Reshaping a minibinder against a winged helix-turn-helix domain

Our target is a winged helix-turn-helix domain from a Hyphomicrobiales protein, a fold commonly used to bind DNA. The site covers the face of a helix and its neighboring loops and strands.

Here is the target: DNKKDRKIYSFGEWVLNVKLRRLTYGEDQEVKLTAGEFNLLAAFLRAPRQVLSREQLLSASRVHDEEVFDRSIDVLILRLRRKLERDPSKPTLIKTERGAGYVFDADVEVTYKGGRKV

And here is our starting design, a helical minibinder of 67 residues: MTKEERKAKLDKLLDEHEEAGDKFLIKMIKEDPKLAEELKESDAQLDVLAEEGDEGVKKLEEFIKNQ

Folding the sequences together gives this model.
Amino acid sequence: DNKKDRKIYSFGEWVLNVKLRRLTYGEDQEVKLTAGEFNLLAAFLRAPRQVLSREQLLSASRVHDEEVFDRSIDVLILRLRRKLERDPSKPTLIKTERGAGYVFDADVEVTYKGGRKV
Amino acid sequence: MTKEERKAKLDKLLDEHEEAGDKFLIKMIKEDPKLAEELKESDAQLDVLAEEGDEGVKKLEEFIKNQ
């Protein structure tokens, strides 16, 4: 869809360009994401400040090959935290909700190319 | 090594060896339910891994070497 192709998420100094599947910090420090990491981050950004269960996150991160079925969501969270958090030992963005799952604890701005914030 | 030195080394090894690191962590989670539960419930996942001591780092290094 045209609208989905133009969606851009901004949170703090980070920008996720959905069409390009490109994550940058500041003006042009690109951080590479695997397909699973991108899907997981996008799931968080669609639902900021909402607790997502491990089942929801696993479903959102799924890619088509069989290695995804063996993947632990907690390993994927670790990888994403190591890429996004200034100190993965003291996360400020991706927080654990004990017994429930994970939550993305940040203000998220959504824009579209030449578009408005949501 | 100190805990902070172990954390830094684990972080570097996982960063430099993404595929092998994933396979190692998945294997550890399958084989060690206590570790799996700690990783599930802690914000500080690298701290959890570092609590395994120097032996934890050596296991990751050996796993990487055998890939």

Every structure and binding effect we discuss is inferred by computation, not observed. Each trial makes one or more replacements in the running best, which at first is this starting design.

We begin with E41T. The binder's Glu41, in its third helix, hydrogen-bonds to the backbone of the target's Gly99. After E41T, the binder is predicted to bind about as before. Threonine instead rests against the target's Arg98, with a backbone hydrogen bond there, so one loop contact may simply substitute for another. We keep glutamate.

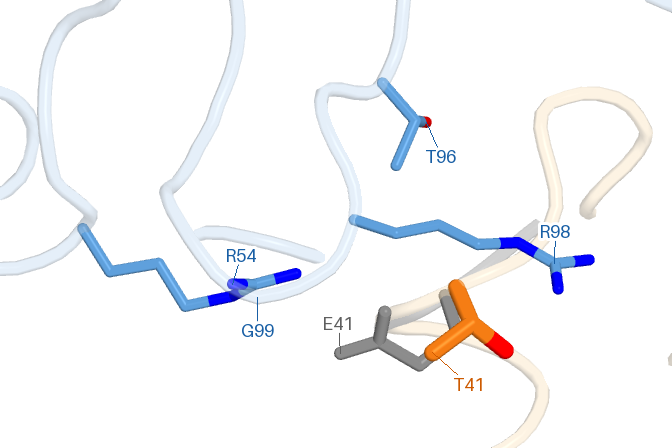
E41T near the target's Arg98 and Gly99, with the old side chain gray, the new one orange and target residues blue. Throughout, dashed lines are the polar contacts of just the one model drawn; some don't hold up in repeat predictions, and the text doesn't count them.

Next is D43N, in the binder loop that follows. Asp43 forms a salt bridge with the target's Arg81, hydrogen-bonds to Thr96 and its backbone, and lies against Pro91. For this binder, D43N is predicted to hinder binding, and no reliable pose emerges. Asparagine is nearly the same size but neutral, which suggests that the charge matters. Aspartate stays.

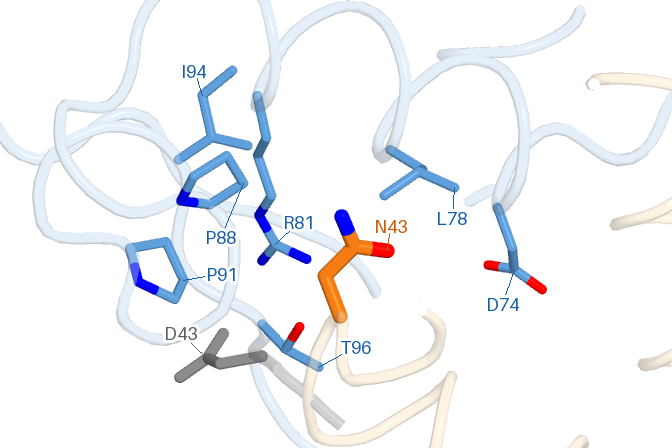
D43N among the target's Arg81, Pro91 and Thr96.

Next door, we try S42Y, where the serine only grazes the target's Arg81 and Thr96. The predicted outcome is a decline, and the binder's placement becomes uncertain. Perhaps this loop has no room for a large ring, so we leave the serine.

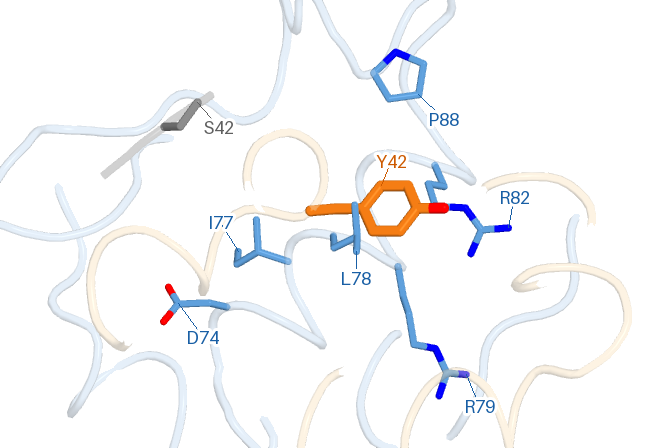
S42Y laid onto the earlier pose, near the target's Ile77, Leu78 and Arg79.

Now consider E18L/K30R/E41L/D47P. The binder's Glu18 makes salt bridges with the target's Arg79 and Lys83, Lys30 brushes Asp70, Glu41 bonds to Gly99, and Asp47 hydrogen-bonds to Ser89. Introduced together, these replacements are expected to impair binding. There is no dependable pose, and we discard them. Stripping acids from a binder facing so many basic residues could be costly, but we cannot single out any replacement.

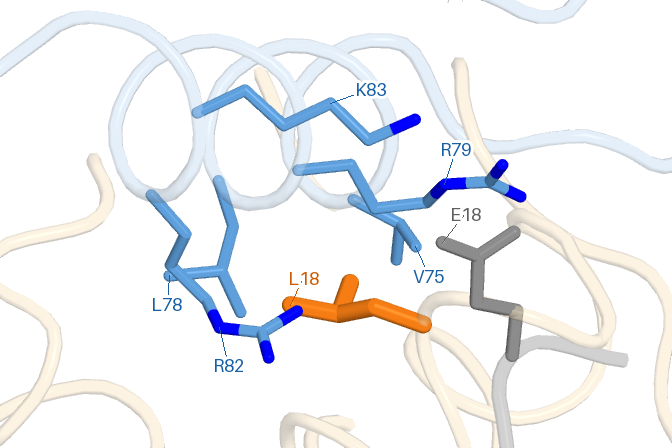
E18L laid onto the earlier pose, near the target's Arg79, Arg82 and Lys83.

That brings us to D22S/L39A. The binder's Asp22 lies against the target's Arg79 in a salt bridge, while Leu39 lightly touches Asp74 and Tyr102. This variant is predicted to associate less readily than the running best, with no clear placement. The missing charge, the smaller hydrophobic side chain or both could be responsible. We take neither.

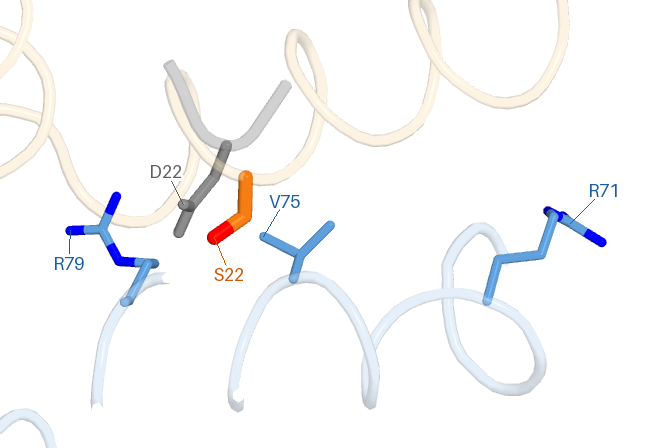
D22S beside the target's Arg71, Val75 and Arg79.

In the binder's second helix we try I26N. The isoleucine skims the target's Arg71, Ser72 and Val75. After I26N, the binder is predicted to bind more tightly. Asparagine hydrogen-bonds to the backbone of Ser72, and an amide plausibly suits this polar loop better than a hydrocarbon making little contact. This becomes the running best.

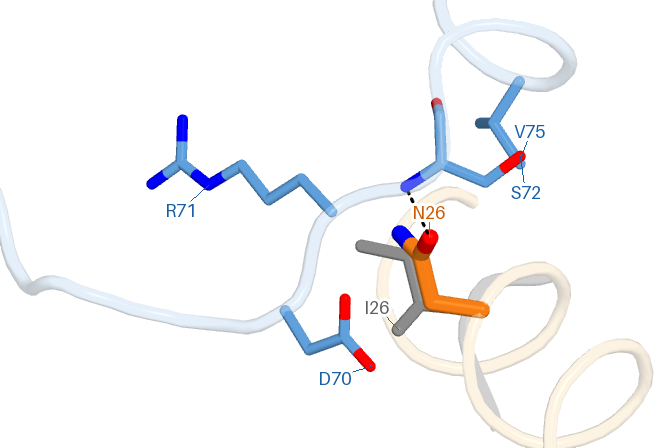
I26N beside the target's Arg71, Ser72 and Val75.

Back in the binder's loop, the replacement is A44N, where alanine sits against the target's Ser89. For this binder, A44N is predicted to hinder binding severely, leaving no trustworthy pose. That modest contact does not explain so large a drop. The running best is unchanged.

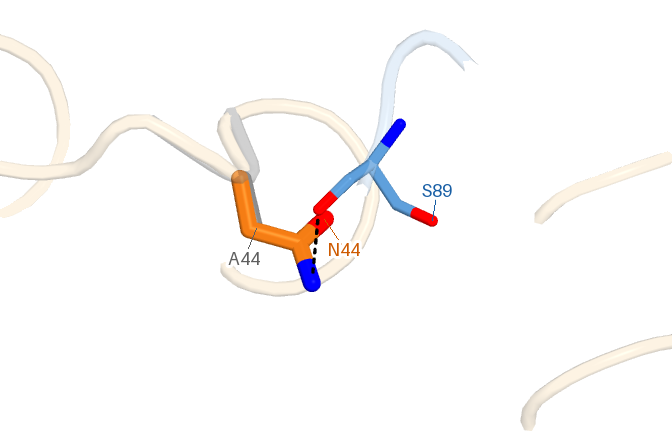
A44N next to the target's Ser89.

Then comes Q45E, in the binder's fourth helix. Gln45 hydrogen-bonds to the target's Arg81 and to the backbone of Asp74 and Leu78, and leans on Leu78. The predicted outcome is a steep decline, without a settled pose. Glutamate cannot donate hydrogen bonds to backbone carbonyls, and it may be placing a charge uncomfortably close to Asp74 and the hydrophobic Leu78. We drop it.

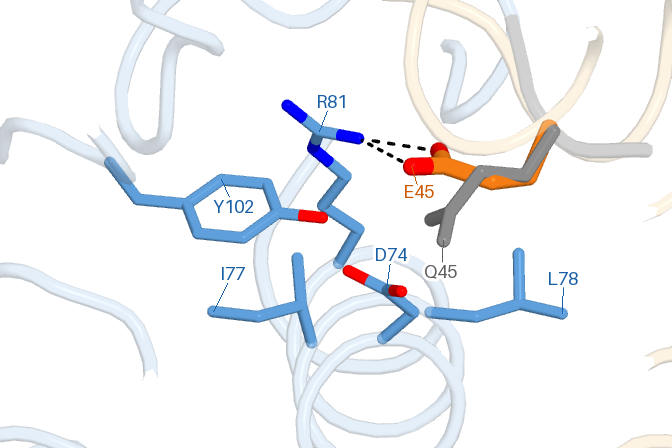
Q45E among the target's Asp74, Leu78 and Arg81.

Our next trial is D15L/E18L/D22G/E41K. In the running best, the binder's Asp15, Glu18 and Asp22 form salt bridges with the target's Arg82, Lys83 and Arg79, respectively, and Glu41 contacts Arg98 and Gly99. The combination is expected to impair binding greatly, and the model cannot place the binder with confidence. Lost charge complementarity is a reasonable guess, though glycine may also loosen the helix. None is kept.

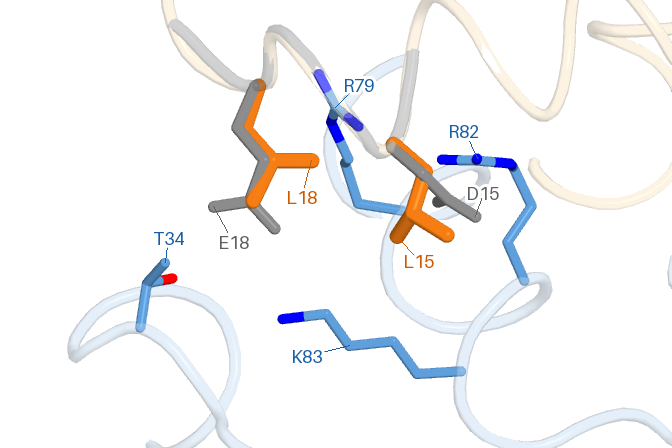
E18L and D15L laid onto the earlier pose, near the target's Arg79, Arg82 and Lys83.

We turn to L14I/D15A/E41Q/D43L. The binder's Leu14 has a backbone hydrogen bond with the target's Arg79, Asp15 pairs with Arg82, Glu41 meets Arg98 and Gly99, and Asp43 holds Arg81 and Thr96. This variant is predicted to associate far less readily than the running best, and its pose is unresolved, so we set it aside. Losing the charge at binder position 43 echoes D43N, although the other replacements may contribute.

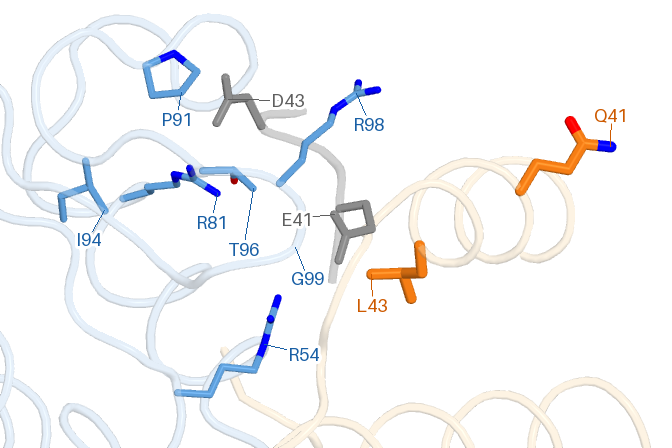
D43L and E41Q laid onto the earlier pose, near the target's Arg81, Thr96 and Arg98.

Now take L39F, at the binder leucine that just reaches the target's Asp74 and Tyr102. After L39F, the binder is expected to bind more tightly. The ring settles against the target's Asp74, Val75 and Leu78. Nearby, the binder's Lys40 gains contact with Asp74, and its Glu41 gains a salt bridge with Arg54. The larger side chain probably fills space that leucine left open, and we carry it forward.

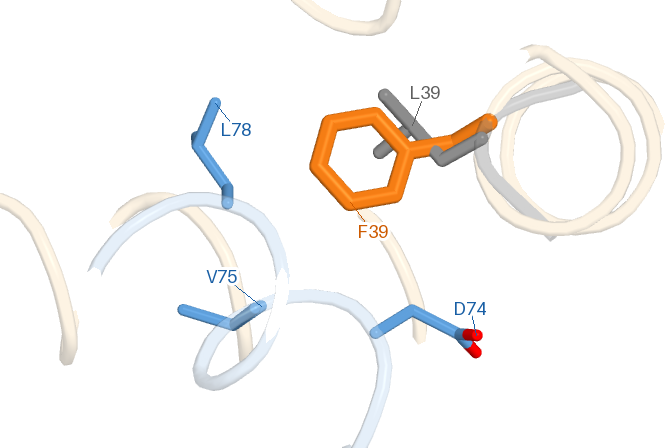
L39F against the target's Asp74, Val75 and Leu78.

We follow with Q45F. The binder's glutamine currently hydrogen-bonds to the target's Arg81 and the Asp74 backbone, and touches Leu78. For this binder, Q45F is predicted to hinder binding badly, and no convincing pose is found. The ring gives up those hydrogen bonds, apparently without compensation in this setting. The running best stands.

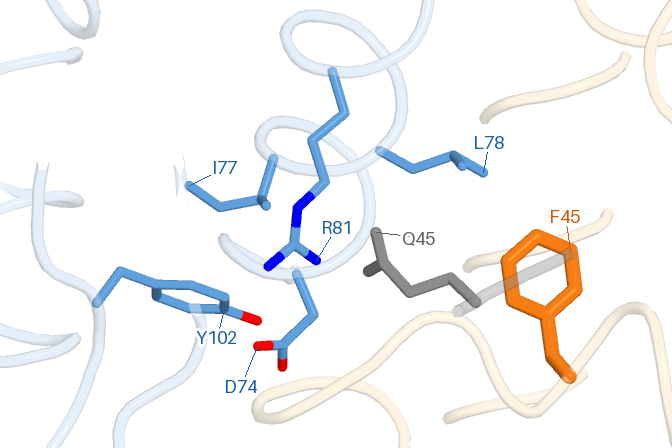
Q45F laid onto the earlier pose, among the target's Ile77, Leu78, Arg81 and Tyr102.

Next, K40R. The binder's Lys40 lies against the target's Asp74 and Arg54, with a backbone hydrogen bond to the latter despite their like charges. The predicted outcome is an improvement. Arginine still touches both, and the backbone hydrogen bond is now with the target's Tyr102. The like charges remain close, so the benefit may come from how the broader side chain seats itself. We adopt it.

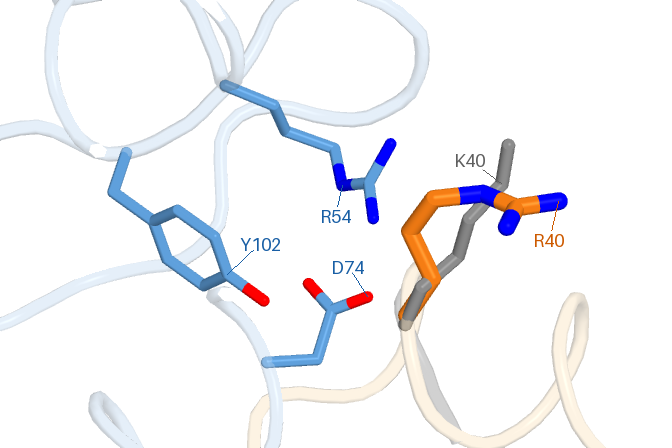
K40R near the target's Arg54, Asp74 and Tyr102.

Now we have E38R/A44N/L46P/L60F. The binder's Glu38 and Leu60 make no lasting contact with the target, Ala44 rests on the target's Ser89, and Leu46 grazes Arg82. Introduced together, these replacements are expected to improve binding, and all enter the running best. Asn44 stays against Ser89, Pro46 brushes Arg82, Pro88 and Ser89, and Arg38 and Phe60 remain off the interface. Elsewhere, the binder's Leu14 gains contact with the target's Arg79 and Arg82, and its Glu18 trades a salt bridge with Arg79 for one with Lys83.

Notice that A44N fared very poorly alone in an earlier design. Proline near the start of the helix might reshape the loop to accommodate it, but we cannot assign the credit.

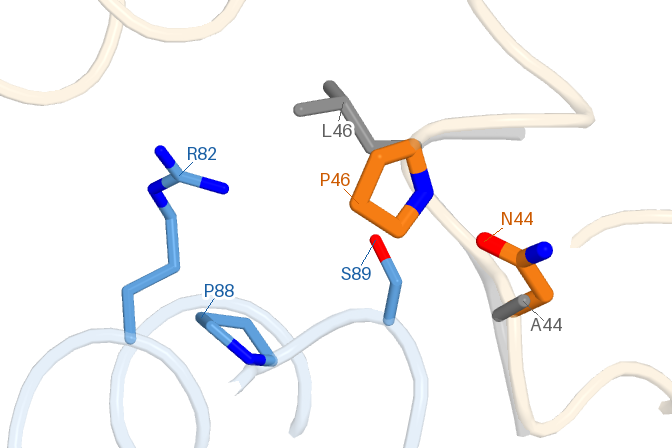
A44N and L46P near the target's Arg82, Pro88 and Ser89.

Then we try Q45F/G56F. The binder's Gln45 is again bonded to the target's Asp74, Leu78 and Arg81, while Gly56, in the fifth helix, has no regular target contact. This variant is predicted to associate more readily than the running best, and takes its place. Phe45 nestles against the target's Ile77, Leu78 and Tyr102, a natural hydrophobic home for a ring, and Phe56 stays off the target. The binder's Ser42 gains a backbone hydrogen bond with Thr96, while its Lys7 loses a bond to Ser89 and its Glu18 loses the bridge to Lys83.

Why does Q45F fare differently now? G56F, the replacements adopted in between, or both may help position the ring. These trials cannot separate them.

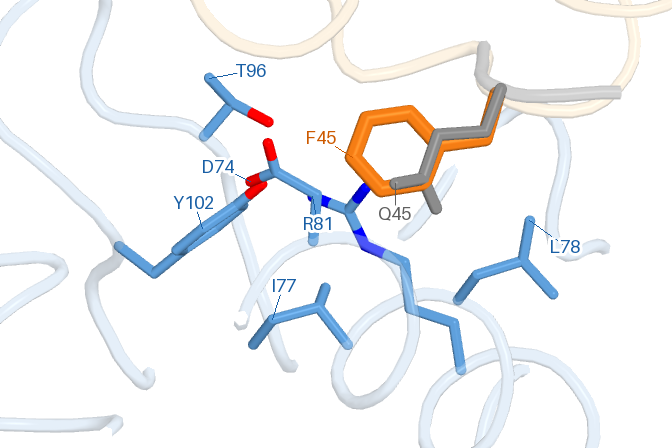
Q45F among the target's Ile77, Leu78 and Tyr102.

We come to E41D, where the binder's glutamate now has a backbone hydrogen bond with the target's Arg98. After E41D, the binder is predicted to bind about as before. Aspartate rests against that same arginine, suggesting, as threonine did, some tolerance here. Glutamate stays.

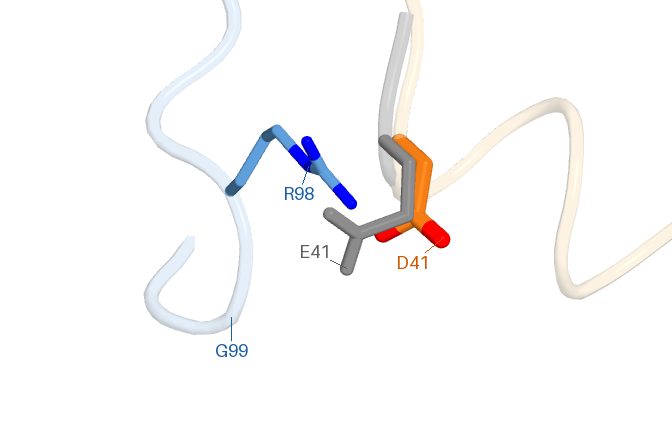
E41D near the target's Arg98 and Gly99.

So our overall best carries I26N/E38R/L39F/K40R/A44N/Q45F/L46P/G56F/L60F. It is predicted to bind far better than the starting design, with a confidently modelled interface.

Here is its sequence: MTKEERKAKLDKLLDEHEEAGDKFLNKMIKEDPKLAERFRESDNFPDVLAEEGDEFVKKFEEFIKNQ

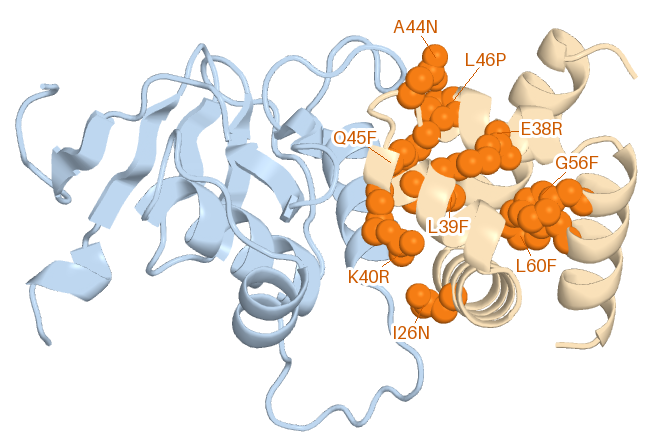
The final complex, with the target pale blue, the binder pale orange and side chains that differ from the start as orange spheres.

What does this target want? The predictions favor acids facing its arginines. The clearest case is the binder's Asp43, which engages the target's Arg81 and Thr96. The binder's Asp11 and Asp15 pair with Arg82, and its Glu18 and Asp22 meet Arg79, though none of these was tested alone.

They also favor phenylalanine at binder position 39, against the target's helix, asparagine at 26 for the target's Ser72 backbone, and arginine at 40 beside the target's Arg54. At binder position 45, the choice is glutamine for hydrogen bonds or, with suitable surroundings, phenylalanine against the target's Ile77, Leu78 and Tyr102. Position 41 accepts threonine or aspartate.

The predictions argue against neutralizing the binder's Asp43, removing its acids wholesale, or placing tyrosine at 42 or glutamate at 45. And they support Asn44 and Phe45 only in the company of other replacements, so neither should be transplanted alone.